Antibody Fv variants against UPF0235 protein E6G03_13695

The target is UPF0235 protein E6G03_13695 from Actinomycetota: MDAVSTRLRLRVSPGANRGGVVGRYGQAWKVRVAAPPEGGRANDAVVRLLAETLAVPRDAVRIVSGQGARDKIVELTGIDETQTERRLSSAVRKEQVS

The starting Fv, numbered sequentially along each chain, is: VH: QVQLQESGPGLVKPSETLSLTCTVSGFSVSSYSWHWVRQAPGKGLEWLGVIHSNGETPYNTPFTSRLTISVDTSKNQFSLKLSSVTAADTAVYYCAREDNDYFDHWGQGTLVTVSS VL: EIVLTQSPDFQSVTPKEKVTITCRASQSVLDFLHWYQQKPDQSPKLLIKHASTLHSGIPSRFSGSGSGTDFTLTINSLEAEDAATYYCQQDVSEPITFGQGTKLEIK

Backbone model:
Amino acid sequence: MDAVSTRLRLRVSPGANRGGVVGRYGQAWKVRVAAPPEGGRANDAVVRLLAETLAVPRDAVRIVSGQGARDKIVELTGIDETQTERRLSSAVRKEQVS
Amino acid sequence: QVQLQESGPGLVKPSETLSLTCTVSGFSVSSYSWHWVRQAPGKGLEWLGVIHSNGETPYNTPFTSRLTISVDTSKNQFSLKLSSVTAADTAVYYCAREDNDYFDHWGQGTLVTVSS
Amino acid sequence: EIVLTQSPDFQSVTPKEKVTITCRASQSVLDFLHWYQQKPDQSPKLLIKHASTLHSGIPSRFSGSGSGTDFTLTINSLEAEDAATYYCQQDVSEPITFGQGTKLEIK
């Protein structure tokens, strides 16, 4: 009830440009970050992207698996699956317009 | 150097199951994402499905009820099973490796003919 | 599902000329658009990745451009060995899709 937690599966794609939510990718969401996906800079960029996109504090976003891999699992505190999917989907539509 | 090679029967009877194996060398099948793509004679490329490193197996919509993709890490192989085949499933079948959003390695392809 | 529509379906071309092939996506694929060459009786071969990045070992006469929905593959000073079918492919989202192909023949 009060301690809502959602797990989110990510596929991280590297990019030369600024990051963004790309779209659904199997059971995961594809995101792009402007850092190699295997490094700590990529993990920081993922946390910032998700916190902004989902409107949650950075400390509510925790990479729980795949810190050195392209396939990551993130735990989100304070947002449920329905809200998470809605905001990620909205981010994809926003990227398509701009 | 990564190499992929398809193997399996070249002839399958209608209503039976098409079964193919892709043998991977030069890299672990436990890494990357591994795809099956087919091409009917004289036609374009059709994506069938994938097995991701996390075990997920998304399939293209027309195949969701008939397709199974699996991995055998002890043999460094991944496989395709397509049930209830018809003549429309006659095609060259390719396995392919996905590295960072694109298919950088392809097998040679194997022709599978569905013949009554 | 994202539909990729290539143009033209077929083109007969003169050696040493510039050839342009287009790929239009039914919705934005950003730069997640890749190009493949398939010669007769061969497997597809990656040419261009992420719209414009030339894959290792591919001759510089090949180039790609575009983003969003409209993409172009260009072959500058066409050579006889470029006779092939060319496919665009997106992976912005699954299911992964290919264009219908563009066949080039050389006179």

All structures and binding outcomes here are computed predictions, with no measurements behind them.

1. In the heavy Ser53Phe design, the predicted interaction with the target weakens. A large aromatic ring replaces a small CDR-H2 side chain, but neither version can be placed reliably on the target, so contacts offer no explanation. The starting Fv remains the template, the best design so far.

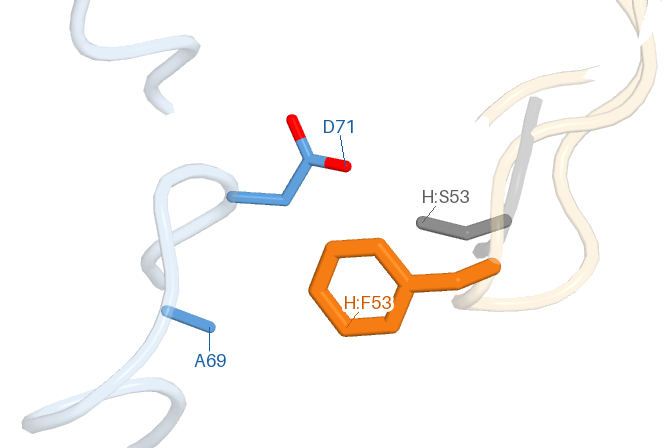
Heavy Ser53Phe, with the old side chain gray, the new one orange, and target Ala69 and Asp71 blue. Dashes in these pictures mark polar contacts in a single prediction; only those that persist from model to model count as bonds in the text.

2. The design with heavy Glu56Gln and light Phe32Asp, set against the template, is a weaker predicted binder. CDR-H2 loses a charge and CDR-L1 trades a ring for an acid. The binding mode is still uncertain, and neither mutation can be blamed alone.

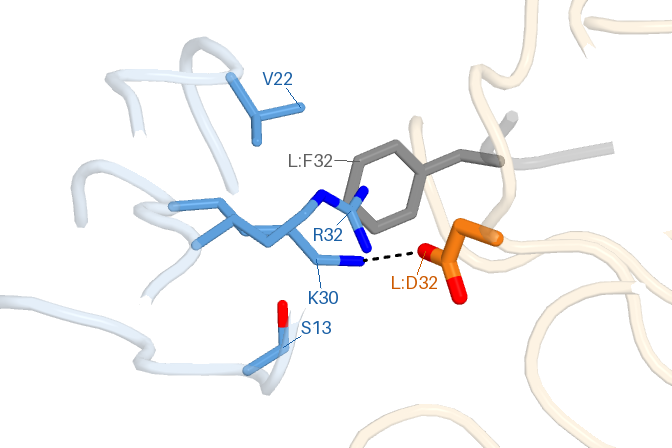
Light Phe32Asp with target Ser13, Val22, Lys30 and Arg32.

3. With light Glu94Leu, predicted affinity rises far above the template's. The Fv now adopts a well-defined pose, in which this CDR-L3 leucine rests against target Tyr25. A nonpolar side chain probably suits that aromatic surface better than a carboxylate, which is costly to strip of water. This design becomes the template.

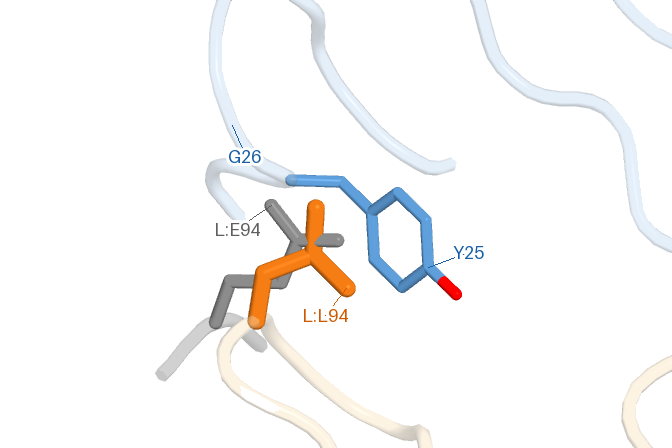
Light Glu94Leu with target Tyr25 and Gly26.

4. In the design with heavy Asn100Ser and light Phe32Leu, the modelled interaction is weakened. Heavy Asn100 in CDR-H3 grazes target Pro14 and Arg70, while serine reaches only Pro14. Light Phe32 lies against target Ser13, Val22, Lys30 and Arg32, of which leucine keeps just Val22. That lost coverage may outweigh new contacts from light Leu30 to target Val22 and light Asp91 to target Tyr25, though the two mutations are not separated.

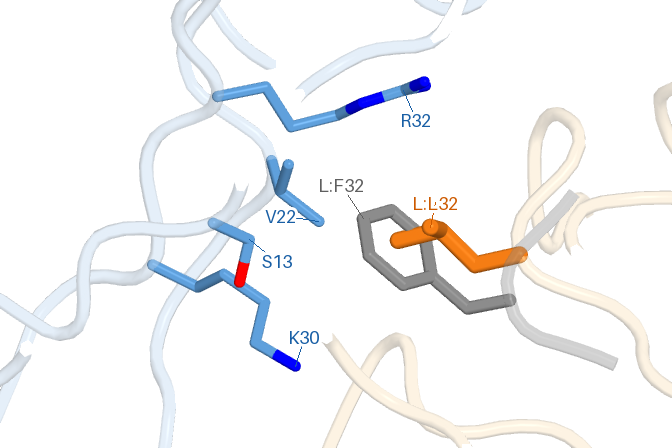
Light Phe32Leu with target Ser13, Val22, Lys30 and Arg32.

5. With heavy Asn100Asp, computed affinity falls relative to the template. The aspartate turns glancing contacts into packing against target Pro14 and a salt bridge with target Arg70, and light Leu94 gains target Gly26. However, heavy His52 comes away from target Asp71. The contacts do not clearly explain the drop, although an exposed salt bridge often barely repays its desolvation cost.

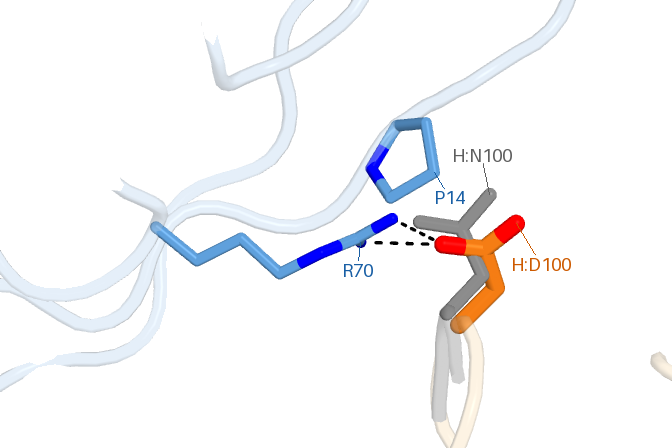
Heavy Asn100Asp with target Pro14 and Arg70.

6. The design with heavy Ser33Asn and heavy Asn54Lys is expected to bind more weakly than the template. In CDR-H1, position 33 switches its hydrogen bond from target Arg11 to Asp71. In CDR-H2, packing against target Asp71 gives way to a lysine that only skims it and target Ser65 and Gly66. Light Phe32 also loses target Ser13. New polar links, heavy Asn100 to target Arg70 and heavy Asp101 to target Arg11, apparently fail to compensate.

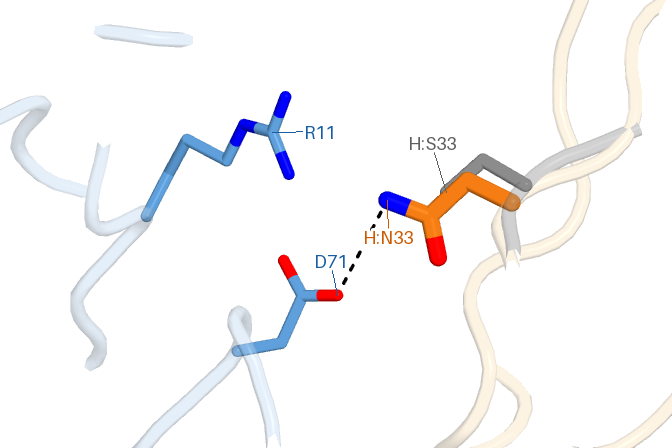
Heavy Ser33Asn with target Arg11 and Asp71.

7. In the design with heavy Glu98Trp and light Ser28Asn, the predicted interaction is greatly weakened. In the template, heavy Glu98 in CDR-H3 forms a salt bridge with target Arg11, while light Ser28 in CDR-L1 merely brushes target Gln96. The variant has no dependable pose. Tryptophan's bulk is a plausible cause, but it is not tested alone.

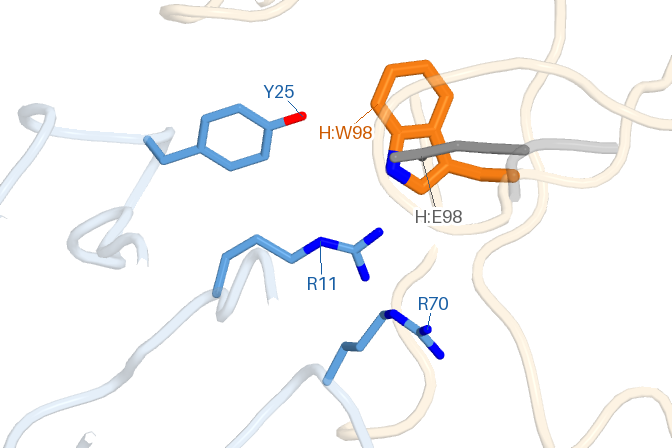
Heavy Glu98Trp with target Arg11, Tyr25 and Arg70.

8. The light Phe32Ser design, set against the template, is a far weaker predicted binder. The ring that covers target Ser13, Val22, Lys30 and Arg32 is gone, and the Fv no longer settles convincingly in place. This patch seems to need a broad nonpolar face, which also fits the designs carrying aspartate or leucine here.

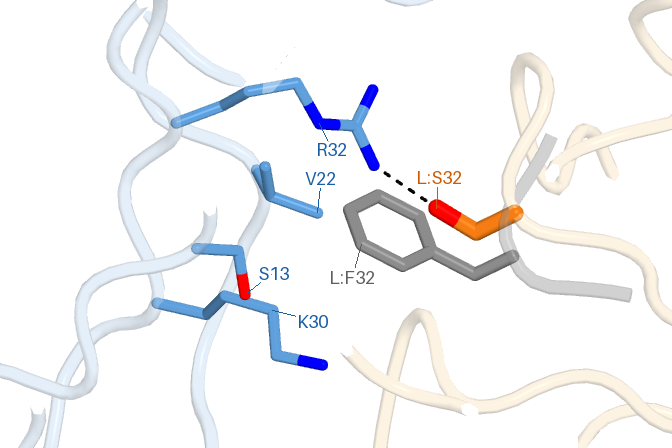
Light Phe32Ser with target Ser13, Val22, Lys30 and Arg32.

9. With heavy Glu56Trp and heavy Glu98Met, predicted affinity increases over the template. Salt bridges to target Arg9 and Arg11 both disappear. Tryptophan still lies against Arg9 and extends across target Tyr25, Gly26, Gln27 and Ala28, while methionine lightly touches target Arg11 and Tyr25. Heavy His52 gains a hydrogen bond to target Asp71, and heavy Asn100 bonds to target Arg11 and Arg70. Meanwhile heavy Ser33 loses its bond to Arg11, and heavy Asn54 its packing against Asp71. Added buried surface may explain the gain, but the credit belongs to the pair, and both enter the template.

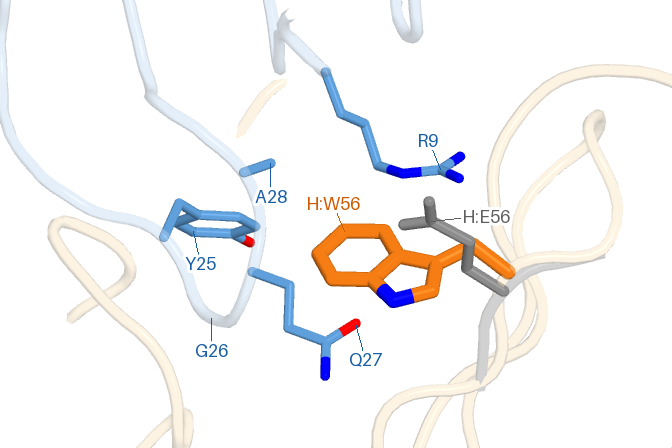
Heavy Glu56Trp with target Arg9, Tyr25, Gly26, Gln27 and Ala28.

10. In the light Leu94Thr design, the computed interaction weakens. Leucine sits against target Tyr25 and Gly26; threonine keeps Tyr25 and hydrogen-bonds to the Gly26 backbone. That bond seems worth less than leucine's larger hydrophobic surface.

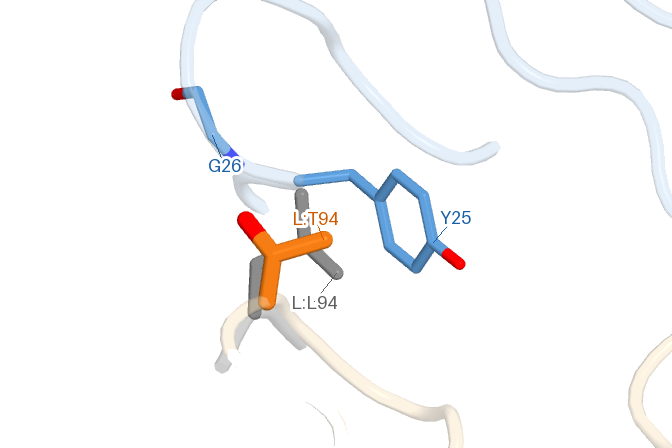
Light Leu94Thr with target Tyr25 and Gly26.

11. The design with heavy His52Tyr and light Leu94Ile is predicted to bind far more weakly than the template. Beforehand, heavy His52 in CDR-H2 packs against and hydrogen-bonds to target Asp71, and light Leu94 covers target Tyr25 and Gly26. Afterwards, no trustworthy pose emerges. The larger tyrosine, the beta-branched isoleucine, or both may fit poorly.

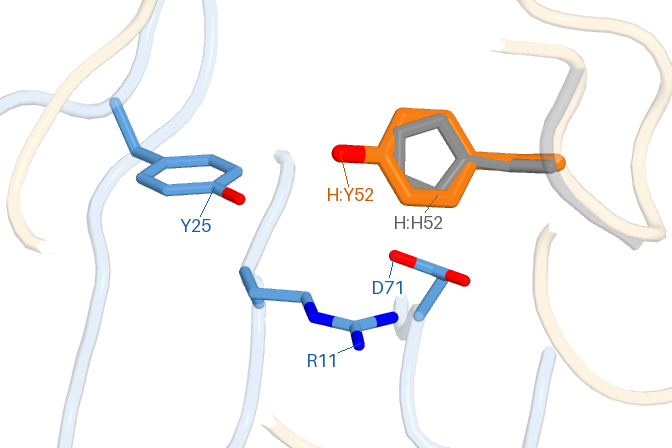
Heavy His52Tyr, overlaid on the template's pose, with target Arg11, Tyr25 and Asp71.

12. With heavy His52Ala and heavy Asn100Pro, modelled affinity rises relative to the template. Alanine gives up the hydrogen bond to target Asp71 but stays in contact. Proline keeps the backbone hydrogen bond to target Arg11 and the contact with target Pro14, and packs against target Arg70 instead of hydrogen-bonding to it. Proline may stiffen CDR-H3 and alanine may ease crowding, but their shares are unknown. Both join the template.

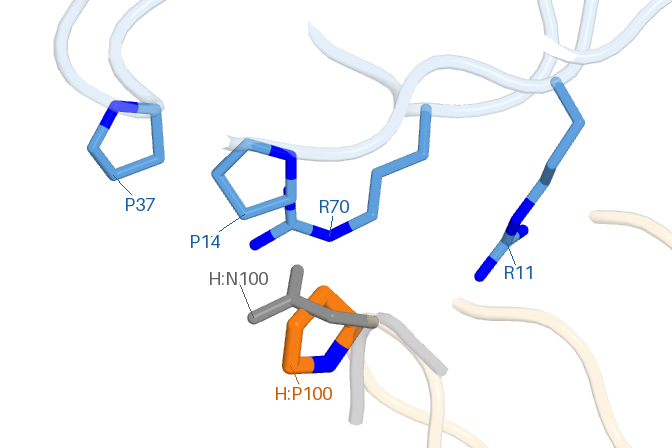
Heavy Asn100Pro with target Arg11, Pro14, Pro37 and Arg70.

13. In the design with heavy Asn54Asp and heavy Trp56Asn, the predicted interaction is roughly preserved. Heavy position 56 keeps target Arg9 but loses Tyr25, Gln27 and Ala28. Heavy position 54, previously in only faint contact, now forms a salt bridge with target Arg9 and packs against target Ile73. Hydrogen bonds also appear from heavy Ser53 to target Asp71 and from the heavy Met98 backbone to target Arg11. These gains seem to offset the lost packing, and the template is unchanged.

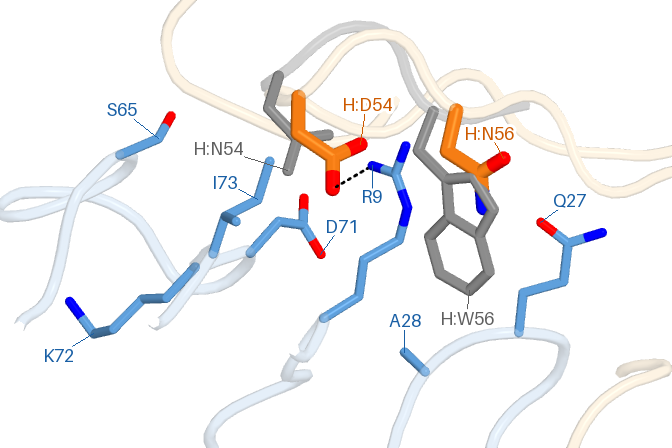
Heavy Trp56Asn and Asn54Asp with target Arg9, Gln27, Ala28, Asp71 and Ile73.

14. The design with heavy Trp56Met and heavy Asp99Ser, set against the template, is a weaker predicted binder. Methionine retains target Arg9 and Gln27 but not Tyr25 or Ala28, and serine forfeits the CDR-H3 salt bridge to target Arg70. Heavy Pro100 also leaves Arg70, and heavy Ser53 and Asn54 replace heavy Ala52 at target Asp71. Either mutation could account for the decline.

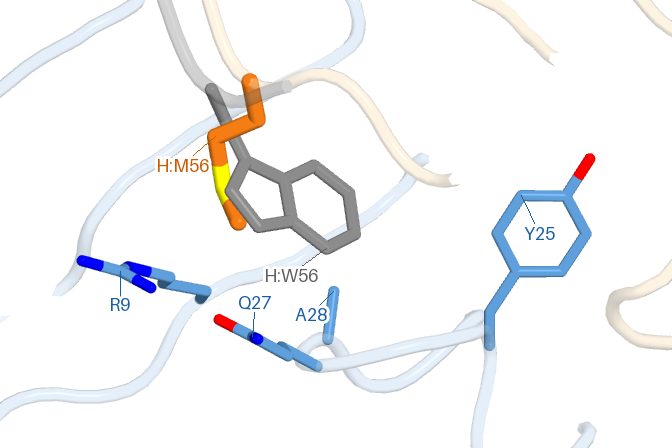
Heavy Trp56Met with target Arg9, Tyr25, Gln27 and Ala28.

15. With heavy Ser53Lys, predicted affinity drops far below the template's. Serine only grazes target Ala69 and Asp71, yet lysine finds no lasting partner, the Fv shifts, and heavy Pro100 loses target Pro14. Together with the phenylalanine result, this suggests there is little room here.

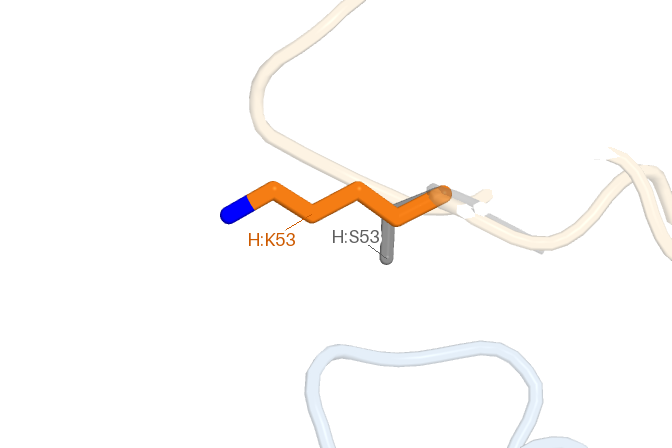
Heavy Ser53Lys, with the template overlaid on the variant's pose.

The best overall is design 12, which carries heavy His52Ala, Glu56Trp, Glu98Met and Asn100Pro with light Glu94Leu. Its interface is confidently modelled, and it is predicted to bind far better than the start.

Its sequence is: VH: QVQLQESGPGLVKPSETLSLTCTVSGFSVSSYSWHWVRQAPGKGLEWLGVIASNGWTPYNTPFTSRLTISVDTSKNQFSLKLSSVTAADTAVYYCARMDPDYFDHWGQGTLVTVSS VL: EIVLTQSPDFQSVTPKEKVTITCRASQSVLDFLHWYQQKPDQSPKLLIKHASTLHSGIPSRFSGSGSGTDFTLTINSLEAEDAATYYCQQDVSLPITFGQGTKLEIK

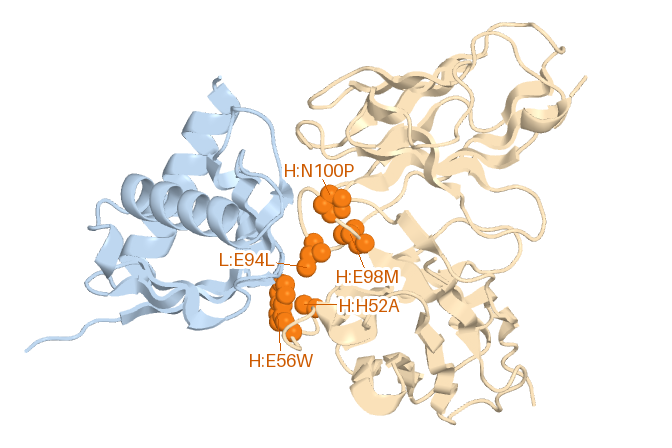
The final complex, with the target pale blue, the Fv pale orange, and side chains that differ from the start as orange spheres.

Against this target, the predictions most clearly favor leucine at light 94, against target Tyr25 and Gly26, and phenylalanine at light 32, across target Ser13, Val22, Lys30 and Arg32. Paired mutations support a broad tryptophan at heavy 56 with a flexible methionine at heavy 98, and a small alanine at heavy 52 with proline at heavy 100. Heavy Asp54 with Asn56 is a comparable polar alternative to the tryptophan.

Around this packing, the model matches acids to the target's basic residues: heavy Asp99 to Arg70, heavy Asp101 and light Asp91 to Lys30, and light Asp31 to Arg32. The predictions disfavor shrinking light 32, polar or charged residues at light 94, and bulk at heavy 53, and possibly larger aromatics at heavy 52 and 98. An extra salt bridge or hydrogen bond does not by itself ensure better predicted binding.